# Minibinder design against a Streptomyces DUF397 domain-containing protein

The target was a DUF397 domain-containing protein from Streptomyces.

Target sequence: MAHERFHQGDGSARYEGPATVVFPDGREAAVIASLMLRLDPSTVPDFSYDRHSTWGGSLTLAGDDEVDLFDAAPGILRLPDGRVGSFMATSGPREAGCSGLGPAPFGQAWDH

Starting minibinder: MSRSQRLYVKMARFANLAIKMGIPLEQAEAHFDPENKEILRGGFDLAKKYDVDELSDEEAYRLLDEAVRRRRAQ

The two are predicted to dock like this:
């Protein structure tokens, strides 16, 4: 079961569960994501977008797809509720580091 | 093109996207290991001068490789 935990005292959040990687060519692959979001309001002085956050973690292919997660460059990570975030995979083929870019697709809006 | 060269191209395009989105380097590099941070920093140097989306993979690789080498020489 996908599970997004509540924000911790420092504003961080975790997501562990299914997600979909959308590759630049439009192909999709199911993954299991293990992600962390950290809100850090004090370390970046010029946020023209509304969130001071970083997010990332790891992705593992959920099925027997013949895809290479390394090809997500940049890719889109879509969570079951439809929210999306941009990311880059740094390794593959079946397990990849995930470095997020811009707003995380989990964490802040889910608790409202 | 080798996997290492593909990583360079990916880093250049990631940096290009970060600049278009207005995302600072410190945020974009937060989850990279030190070697990948160095490559991404070269990517930011490149993407401040060029729209990497208009470059071929081969051009992006060569220019990023040069930028990374230049940073290592400092």
């Amino acid at each position: 079961m996908a599970h997004e935990r509540f924000h911790q005292g420092d504003g961080s959040a975790r997501y562990e569960g299914p997600a979909t990687v959308v590759f630049p060519d439009g192909r999709e692959a199911a993954v299991i994501a293990s992600l962390m979001l950290r809100l850090d309001p004090s370390t970046v002085p010029d946020f023209s977008y509304d969130r001071h956050s970083t997010w990332g973690g790891s992705l593992t292919l959920a099925g027997d797809d013949e895809v290479d997660l390394f090809d997500a460059a940049p890719g889109i990570l879509r969570l079951p509720d439809g929210r999306v975030g941009s990311f880059m995979a740094t390794s593959g083929p079946r397990e990849a580091g995930c470095s997020g870019l811009g707003p995380a697709p989990f964490g802040q809006a889910w608790d409202h | 093109m080798s996997r290492s060269q593909r990583l360079y191209v990916k880093m250049a395009r990631f940096a290009n996207l970060a600049i278009k989105m207005g995302i600072p380097l410190e945020q974009a590099e937060a989850h990279f290991d030190p070697e990948n941070k160095e490559i991404l920093r070269g990517g930011f140097d490149l993407a401040k001068k060029y729209d990497v989306d208009e470059l071929s993979d081969e051009e992006a690789y060569r220019l990023l490789d040069e930028a990374v080498r230049r940073r290592r020489a400092q």

All structures and binding effects here were computed rather than measured, and may be mistaken.

Round 1. With Leu7Arg in place, the target was predicted to be engaged less well than by the starting design. Leu7, in the binder's first helix, had rested against the target's Phe70, and the variant could not be placed reliably on the target. A charged side chain was probably a poor replacement for leucine beside that aromatic ring. The starting sequence remained the working design.

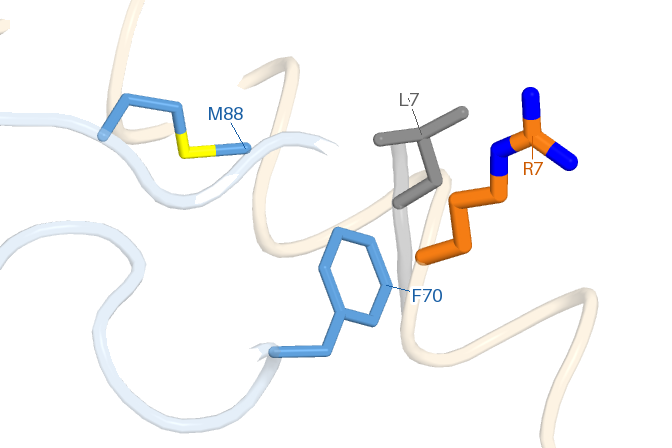
Leu7Arg near target Phe70 and Met88, with the old side chain in gray, the new one in orange and target residues in blue. These views use one predicted model apiece and draw its polar contacts as dashes; the text follows the consensus of the predictions, so the two can differ.

Round 2. The prediction for Lys10Leu+Asn36Thr was that binding fell sharply. Lys10, in helix 1, had hydrogen-bonded to the target backbone at Phe70 and Ala89 while lying against Phe70, Ala73 and Met88. Asn36, in helix 3, had only grazed the target's Thr90. No dependable bound arrangement emerged. Leucine's side chain cannot form hydrogen bonds, a plausible cause, although the substitutions were not separated. Both were dropped.

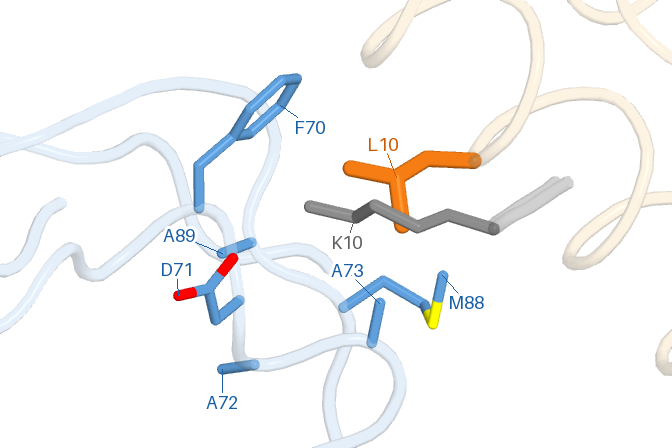
Lys10Leu with target Phe70, Ala73, Met88 and Ala89.

Round 3. Lys10Arg+Phe32Val worsened predicted binding and was not kept. Phe32, in a binder loop, had covered the target's Met88, Thr90 and Ser99, a span that valine is probably too small to fill. Arginine preserved the charge at position 10 but brought a bulkier tip to the backbone groups that lysine had reached. The variant's placement was uncertain, and either change could have been responsible.

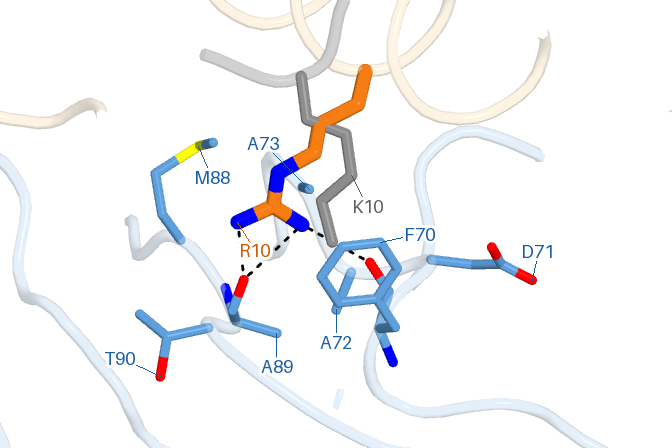
Lys10Arg with target Phe70, Ala73, Met88 and Ala89.

Round 4. The Gln27Glu variant's modelled grip on the target was about as tight as before. Gln27, in helix 2, had touched the target's Ser53 and hydrogen-bonded to its backbone. Glutamate instead leaned on the neighboring His52 and hydrogen-bonded to it. One polar attachment seemed to have been traded for another of similar value, and the working design kept Gln27.

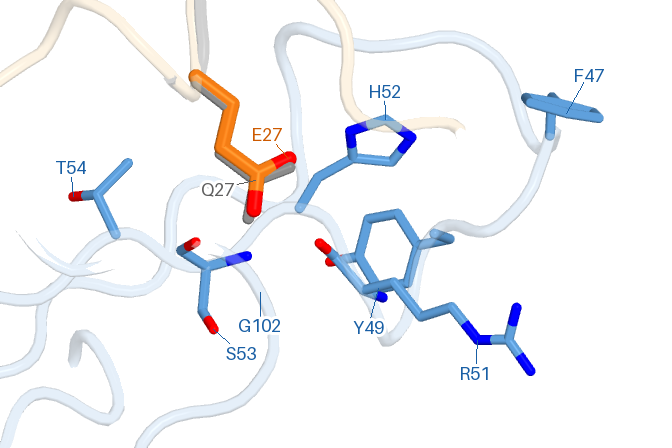
Gln27Glu with target His52, Ser53 and Thr54.

Round 5. For Arg6Gln+Phe14Leu, computed binding moved downward. In helix 1, Arg6 had formed a salt bridge with the target's Asp71 and lain against Phe70, while Phe14 had contacted the target's Met88 and Leu101. The variant gave no trustworthy complex. Losing the positive charge, shrinking the hydrophobic side chain, or both could explain the decline. Neither substitution was retained.

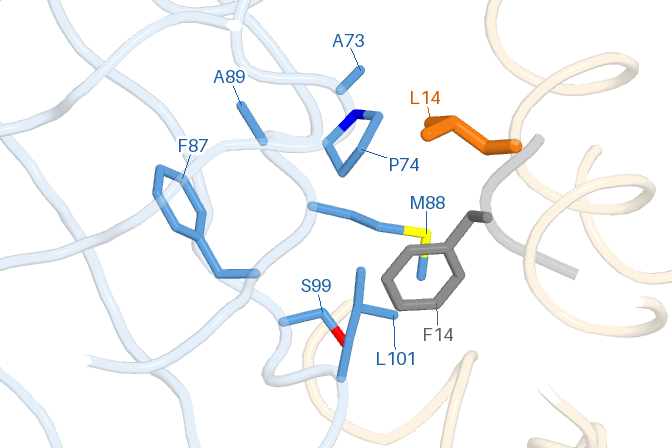
Phe14Leu with target Met88, Leu101 and nearby residues.

Round 6. With Arg13Lys+His31Asn in place, the target was predicted to be engaged far better, and this variant became the working design. In helix 1, Arg13 had brushed the target's Pro74, and lysine brushed both Ala73 and Pro74. His31, in the loop after helix 2, had pressed against the target's Thr54, Trp55, Gly56 and Ser99 and hydrogen-bonded to the Trp55 backbone. Asparagine kept only the hydrogen bond, and the binder's Phe32 also lost touch with target Met88. The smaller amide may have made that bond with less crowding, but the contacts did not account for so large a gain, and neither substitution was tested alone.

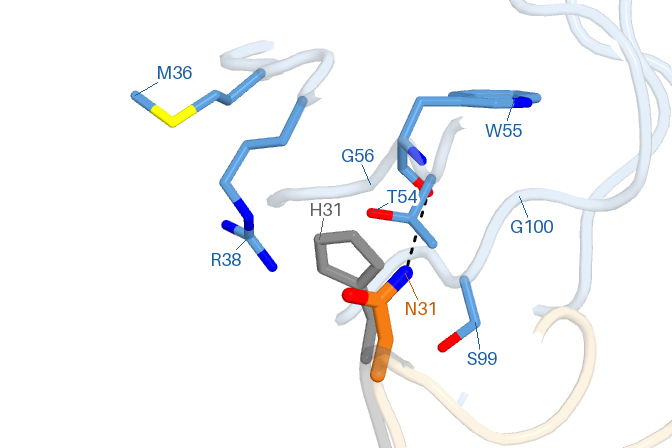
His31Asn with target Thr54, Trp55, Gly56 and Ser99.

Round 7. The call for Arg6Met+Lys13Arg was that predicted binding went down. Methionine lost the salt bridge to the target's Asp71 and made only glancing contact with Phe70. The restored Arg13 again just skimmed target Pro74, and the binder's Phe32 regained its contact with Met88. The missing charge pair was a likely cost, though the reversal at position 13 may have contributed. The working design was unchanged.

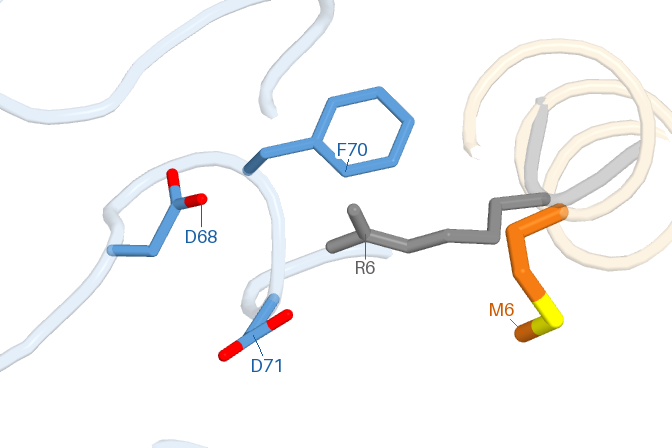
Arg6Met with target Asp68, Phe70 and Asp71.

Round 8. Lys10Asn improved predicted binding and was carried forward. Asparagine kept the hydrogen bond to the target's Phe70 backbone and the contact with Ala73, but gave up the bond to Ala89 and the packing against Phe70 and Met88. As this was a single substitution, the gain belonged to it. A short, neutral amide may have satisfied the backbone without the cost of confining a long, charged side chain. That reading also fitted the earlier variants carrying nonpolar leucine or long arginine here.

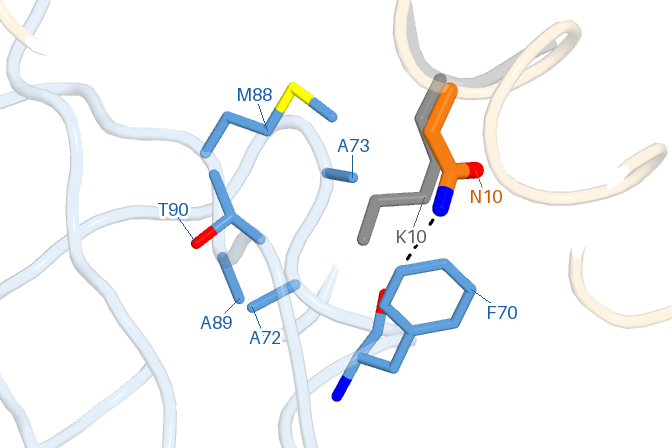
Lys10Asn with target Phe70, Ala73, Met88 and Ala89.

Round 9. The Arg6Ile+Leu17Val variant's modelled grip was much looser than the working design's, and it was discarded. By this stage Arg6 formed salt bridges with both Asp68 and Asp71 of the target, whereas isoleucine kept only the contact with Phe70. Leu17, in helix 1, had spanned the target's Pro74 and Leu101, but the shorter valine reached only Leu101. The binder's loop residue Ile23 also parted from target Gly102. Lost charge pairing and reduced hydrophobic reach could both have mattered.

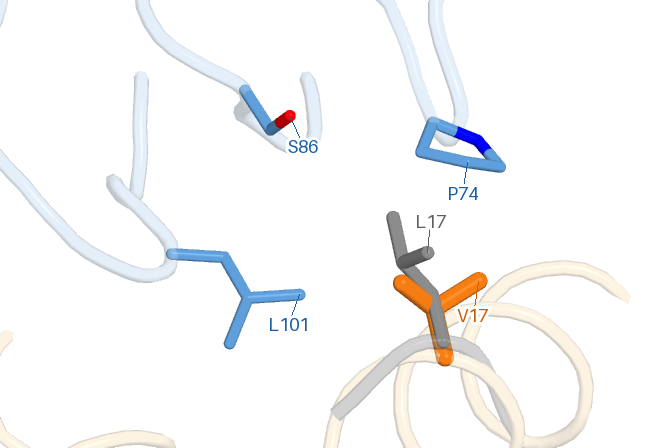
Leu17Val with target Pro74, Ser86 and Leu101.

Round 10. For Glu54Ala, computed binding showed essentially no movement. Position 54 lay in a binder loop, and neither glutamate nor alanine made lasting contact with the target. The charge there appeared unimportant to the interface, and the working design kept Glu54.

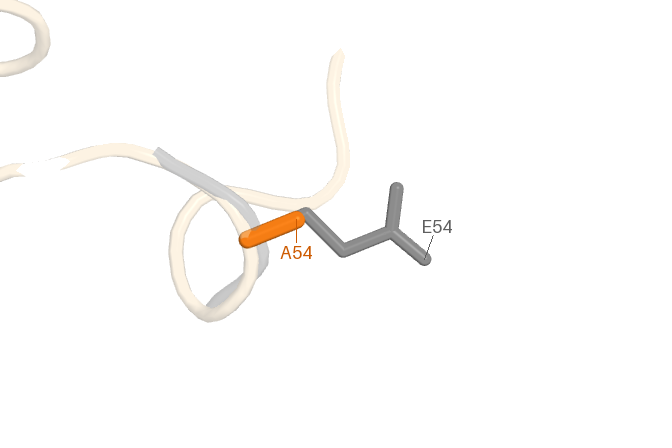
Glu54Ala, with no target residue close enough to be drawn.

Round 11. With Arg6Phe+Phe32Tyr in place, the target was predicted to be engaged far less well. The variant had no reliable binding position and was set aside. Phenylalanine could not replace Arg6's salt bridges to the target's Asp68 and Asp71. Tyrosine added a hydroxyl to a ring that had sat against the target's Thr90 and Ser99, where room may have been limited. The share of each was unknown.

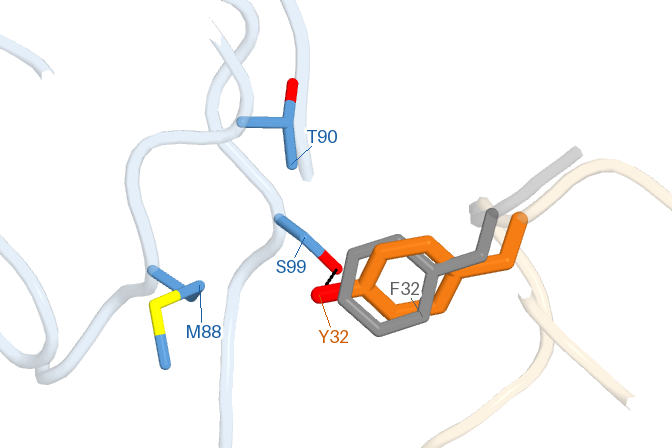
Phe32Tyr with target Met88, Thr90 and Ser99.

Round 12. The prediction for Leu17Arg+Ala30Met was that binding dropped steeply, so neither was adopted. Arg17 still lay against the target's Pro74 and Leu101, and Met30, in helix 2, still met the target's Thr54 as alanine had. Only the contact between binder Ile23 and target Gly102 disappeared, so the contacts explained little. A charge on a hydrophobic patch, or extra bulk where alanine had fitted, may have been costly.

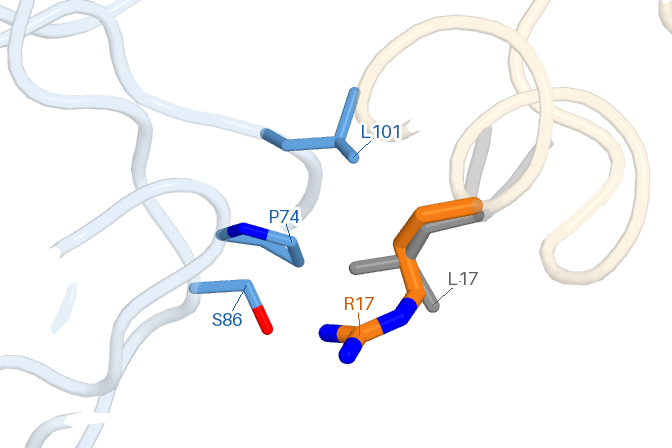
Leu17Arg with target Pro74, Ser86 and Leu101.

Round 13. Leu17Glu+Gln27Lys greatly worsened predicted binding and was rejected. Glu17 left the target's Pro74 and scarcely reached Leu101. Lys27 exchanged the bond to the target's Ser53 backbone for a salt bridge with Asp40, a hydrogen bond to the His52 backbone and contact with His52 and Thr54. Elsewhere, binder Asn10 picked up target Met88, and binder Ile23 lost target Gly102. The new contacts did not rescue the variant, which suggested, without isolating it, that hydrophobic cover at position 17 mattered more.

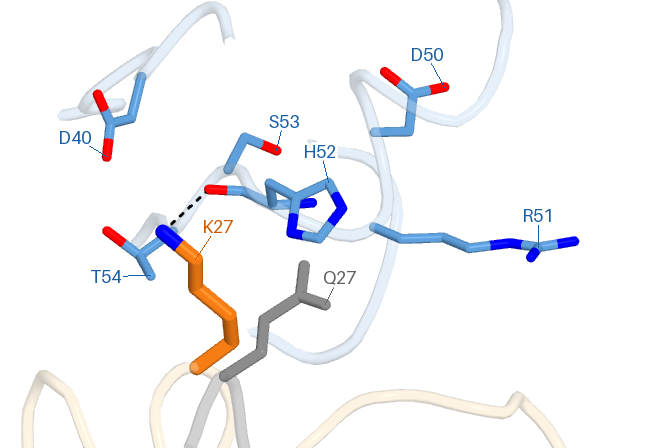
Gln27Lys with target Asp40, His52, Ser53 and Thr54.

Round 14. The Arg70Glu variant's modelled grip was neither appreciably tighter nor looser. This position in the binder's fourth helix had no persistent target contact with either side chain, which probably explained why even a charge reversal was tolerated. Arg70 stayed in the working design.

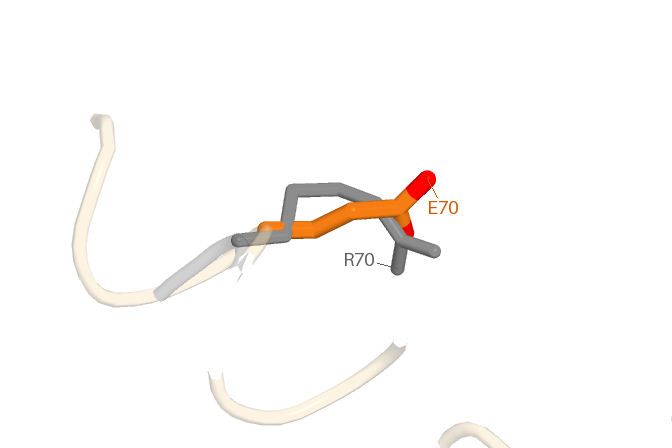
Arg70Glu, with no target residue within drawing range.

Round 15. For Phe32Leu, computed binding moved downward, and phenylalanine was retained. The ring had sat firmly against the target's Thr90 and Ser99, whereas leucine only skimmed those residues and Met88. This single substitution suggested that hydrophobicity alone was insufficient and that the broad, flat ring mattered. The valine and tyrosine variants were consistent with a preference for phenylalanine, though both had carried another change.

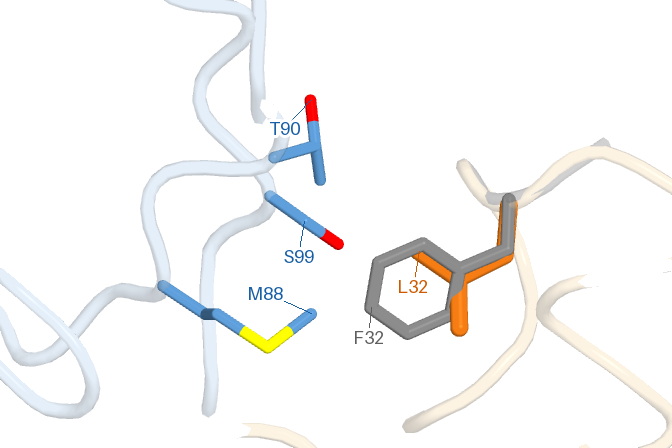
Phe32Leu with target Met88, Thr90 and Ser99.

Round 16. With Phe14Tyr+Ala18Val in place, the target was predicted to be engaged much less well than by the working design. Phe14 had lain against the target's Met88 and Leu101, and Ala18, a helical turn further on, against Leu101. The variant could not be positioned with confidence. A polar hydroxyl or a branched side chain may have disrupted a snug hydrophobic fit, and valine also suits helices less well than alanine. Both were dropped.

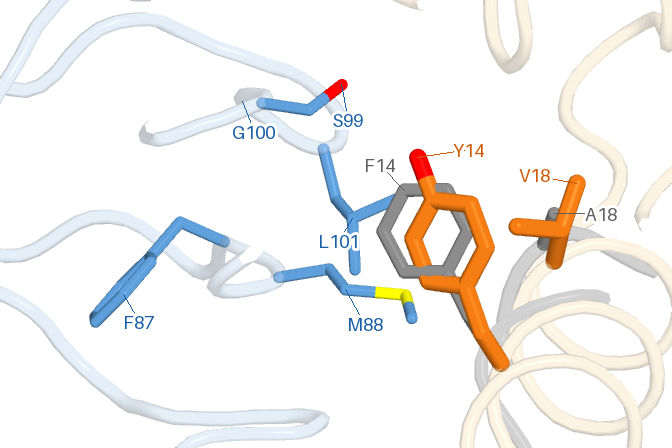
Phe14Tyr+Ala18Val with target Met88, Leu101 and their neighbors.

Round 17. The call for Ile19Val was that predicted binding stayed flat, and it was not taken up. Neither side chain at this helix 1 position held any steady contact with the target. The link between binder Ile23 and target Gly102 vanished without evident cost, so it probably did not explain the large declines in rounds 9, 12 and 13.

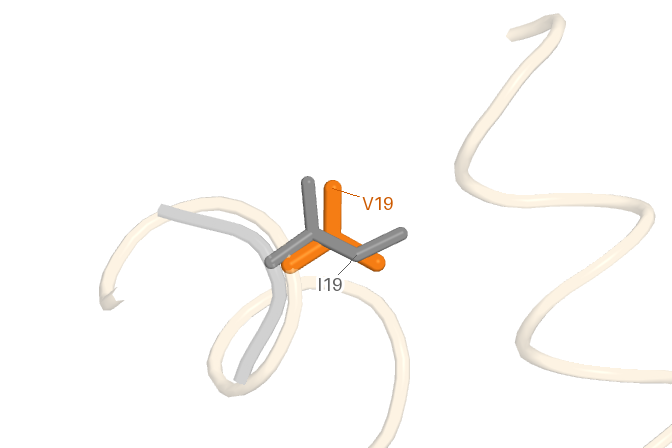
Ile19Val, with no target residue near enough to appear.

Round 18. Met1Pro left predicted binding about where it had been. The binder's first residue lay outside the helices and stayed clear of lasting target contact in both forms. Binder Ile23 again lost target Gly102 with no apparent penalty, and the working design kept Met1.

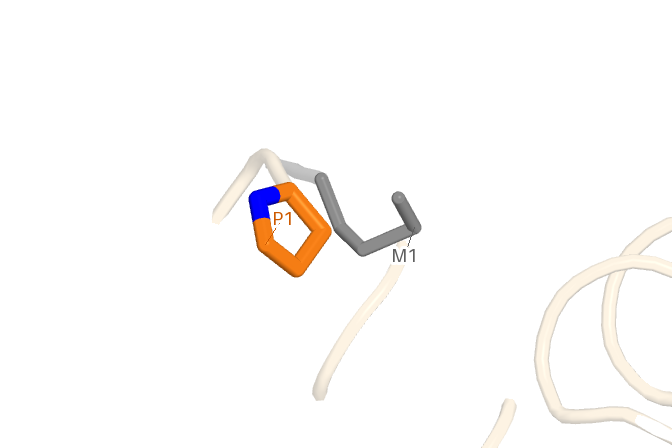
Met1Pro, with no target residue close enough to be shown.

The best design overall came from round 8 and carried Lys10Asn+Arg13Lys+His31Asn. It was predicted to bind far better than the starting design, with a confidently modelled interface.

Final minibinder: MSRSQRLYVNMAKFANLAIKMGIPLEQAEANFDPENKEILRGGFDLAKKYDVDELSDEEAYRLLDEAVRRRRAQ

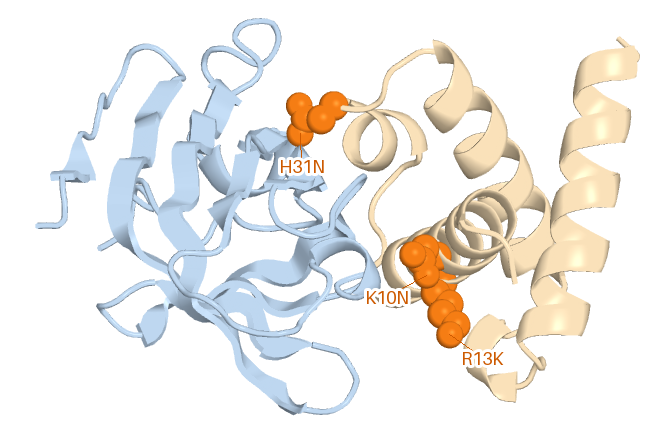
The whole final complex, with the target in pale blue, the binder in pale orange and side chains that differ from the start as orange spheres.

The predictions favored a binder whose first helix met the target's acidic and hydrophobic surfaces with matching side chains. Binder Arg3 and Arg6 paired with target Asp68, Arg6 also paired with Asp71, and both joined Leu7 around target Phe70. Further along, binder Met11 and Phe14 covered target Met88, while Phe14, Leu17, Ala18, Met21 and Ile23 surrounded target Leu101. Binder Ala30 met target Thr54, and Phe32 supplied a flat ring against Thr90 and Ser99.

At the target's backbone, the predictions favored short amides: binder Asn10 at Phe70 and, with its benefit not separated from that of Lys13, Asn31 at Trp55. Binder position 27 accepted glutamine or glutamate, and the substitutions at 1, 19, 54 and 70 made little difference.

The clearest changes to avoid were a charge at binder position 7 and a smaller side chain at 32. Paired substitutions also argued, less directly, against removing Arg6's charge, shortening or charging Leu17, replacing Phe14, and enlarging Ala18 or Ala30. Throughout, suitable size and chemistry appeared to matter more to predicted binding than added contacts.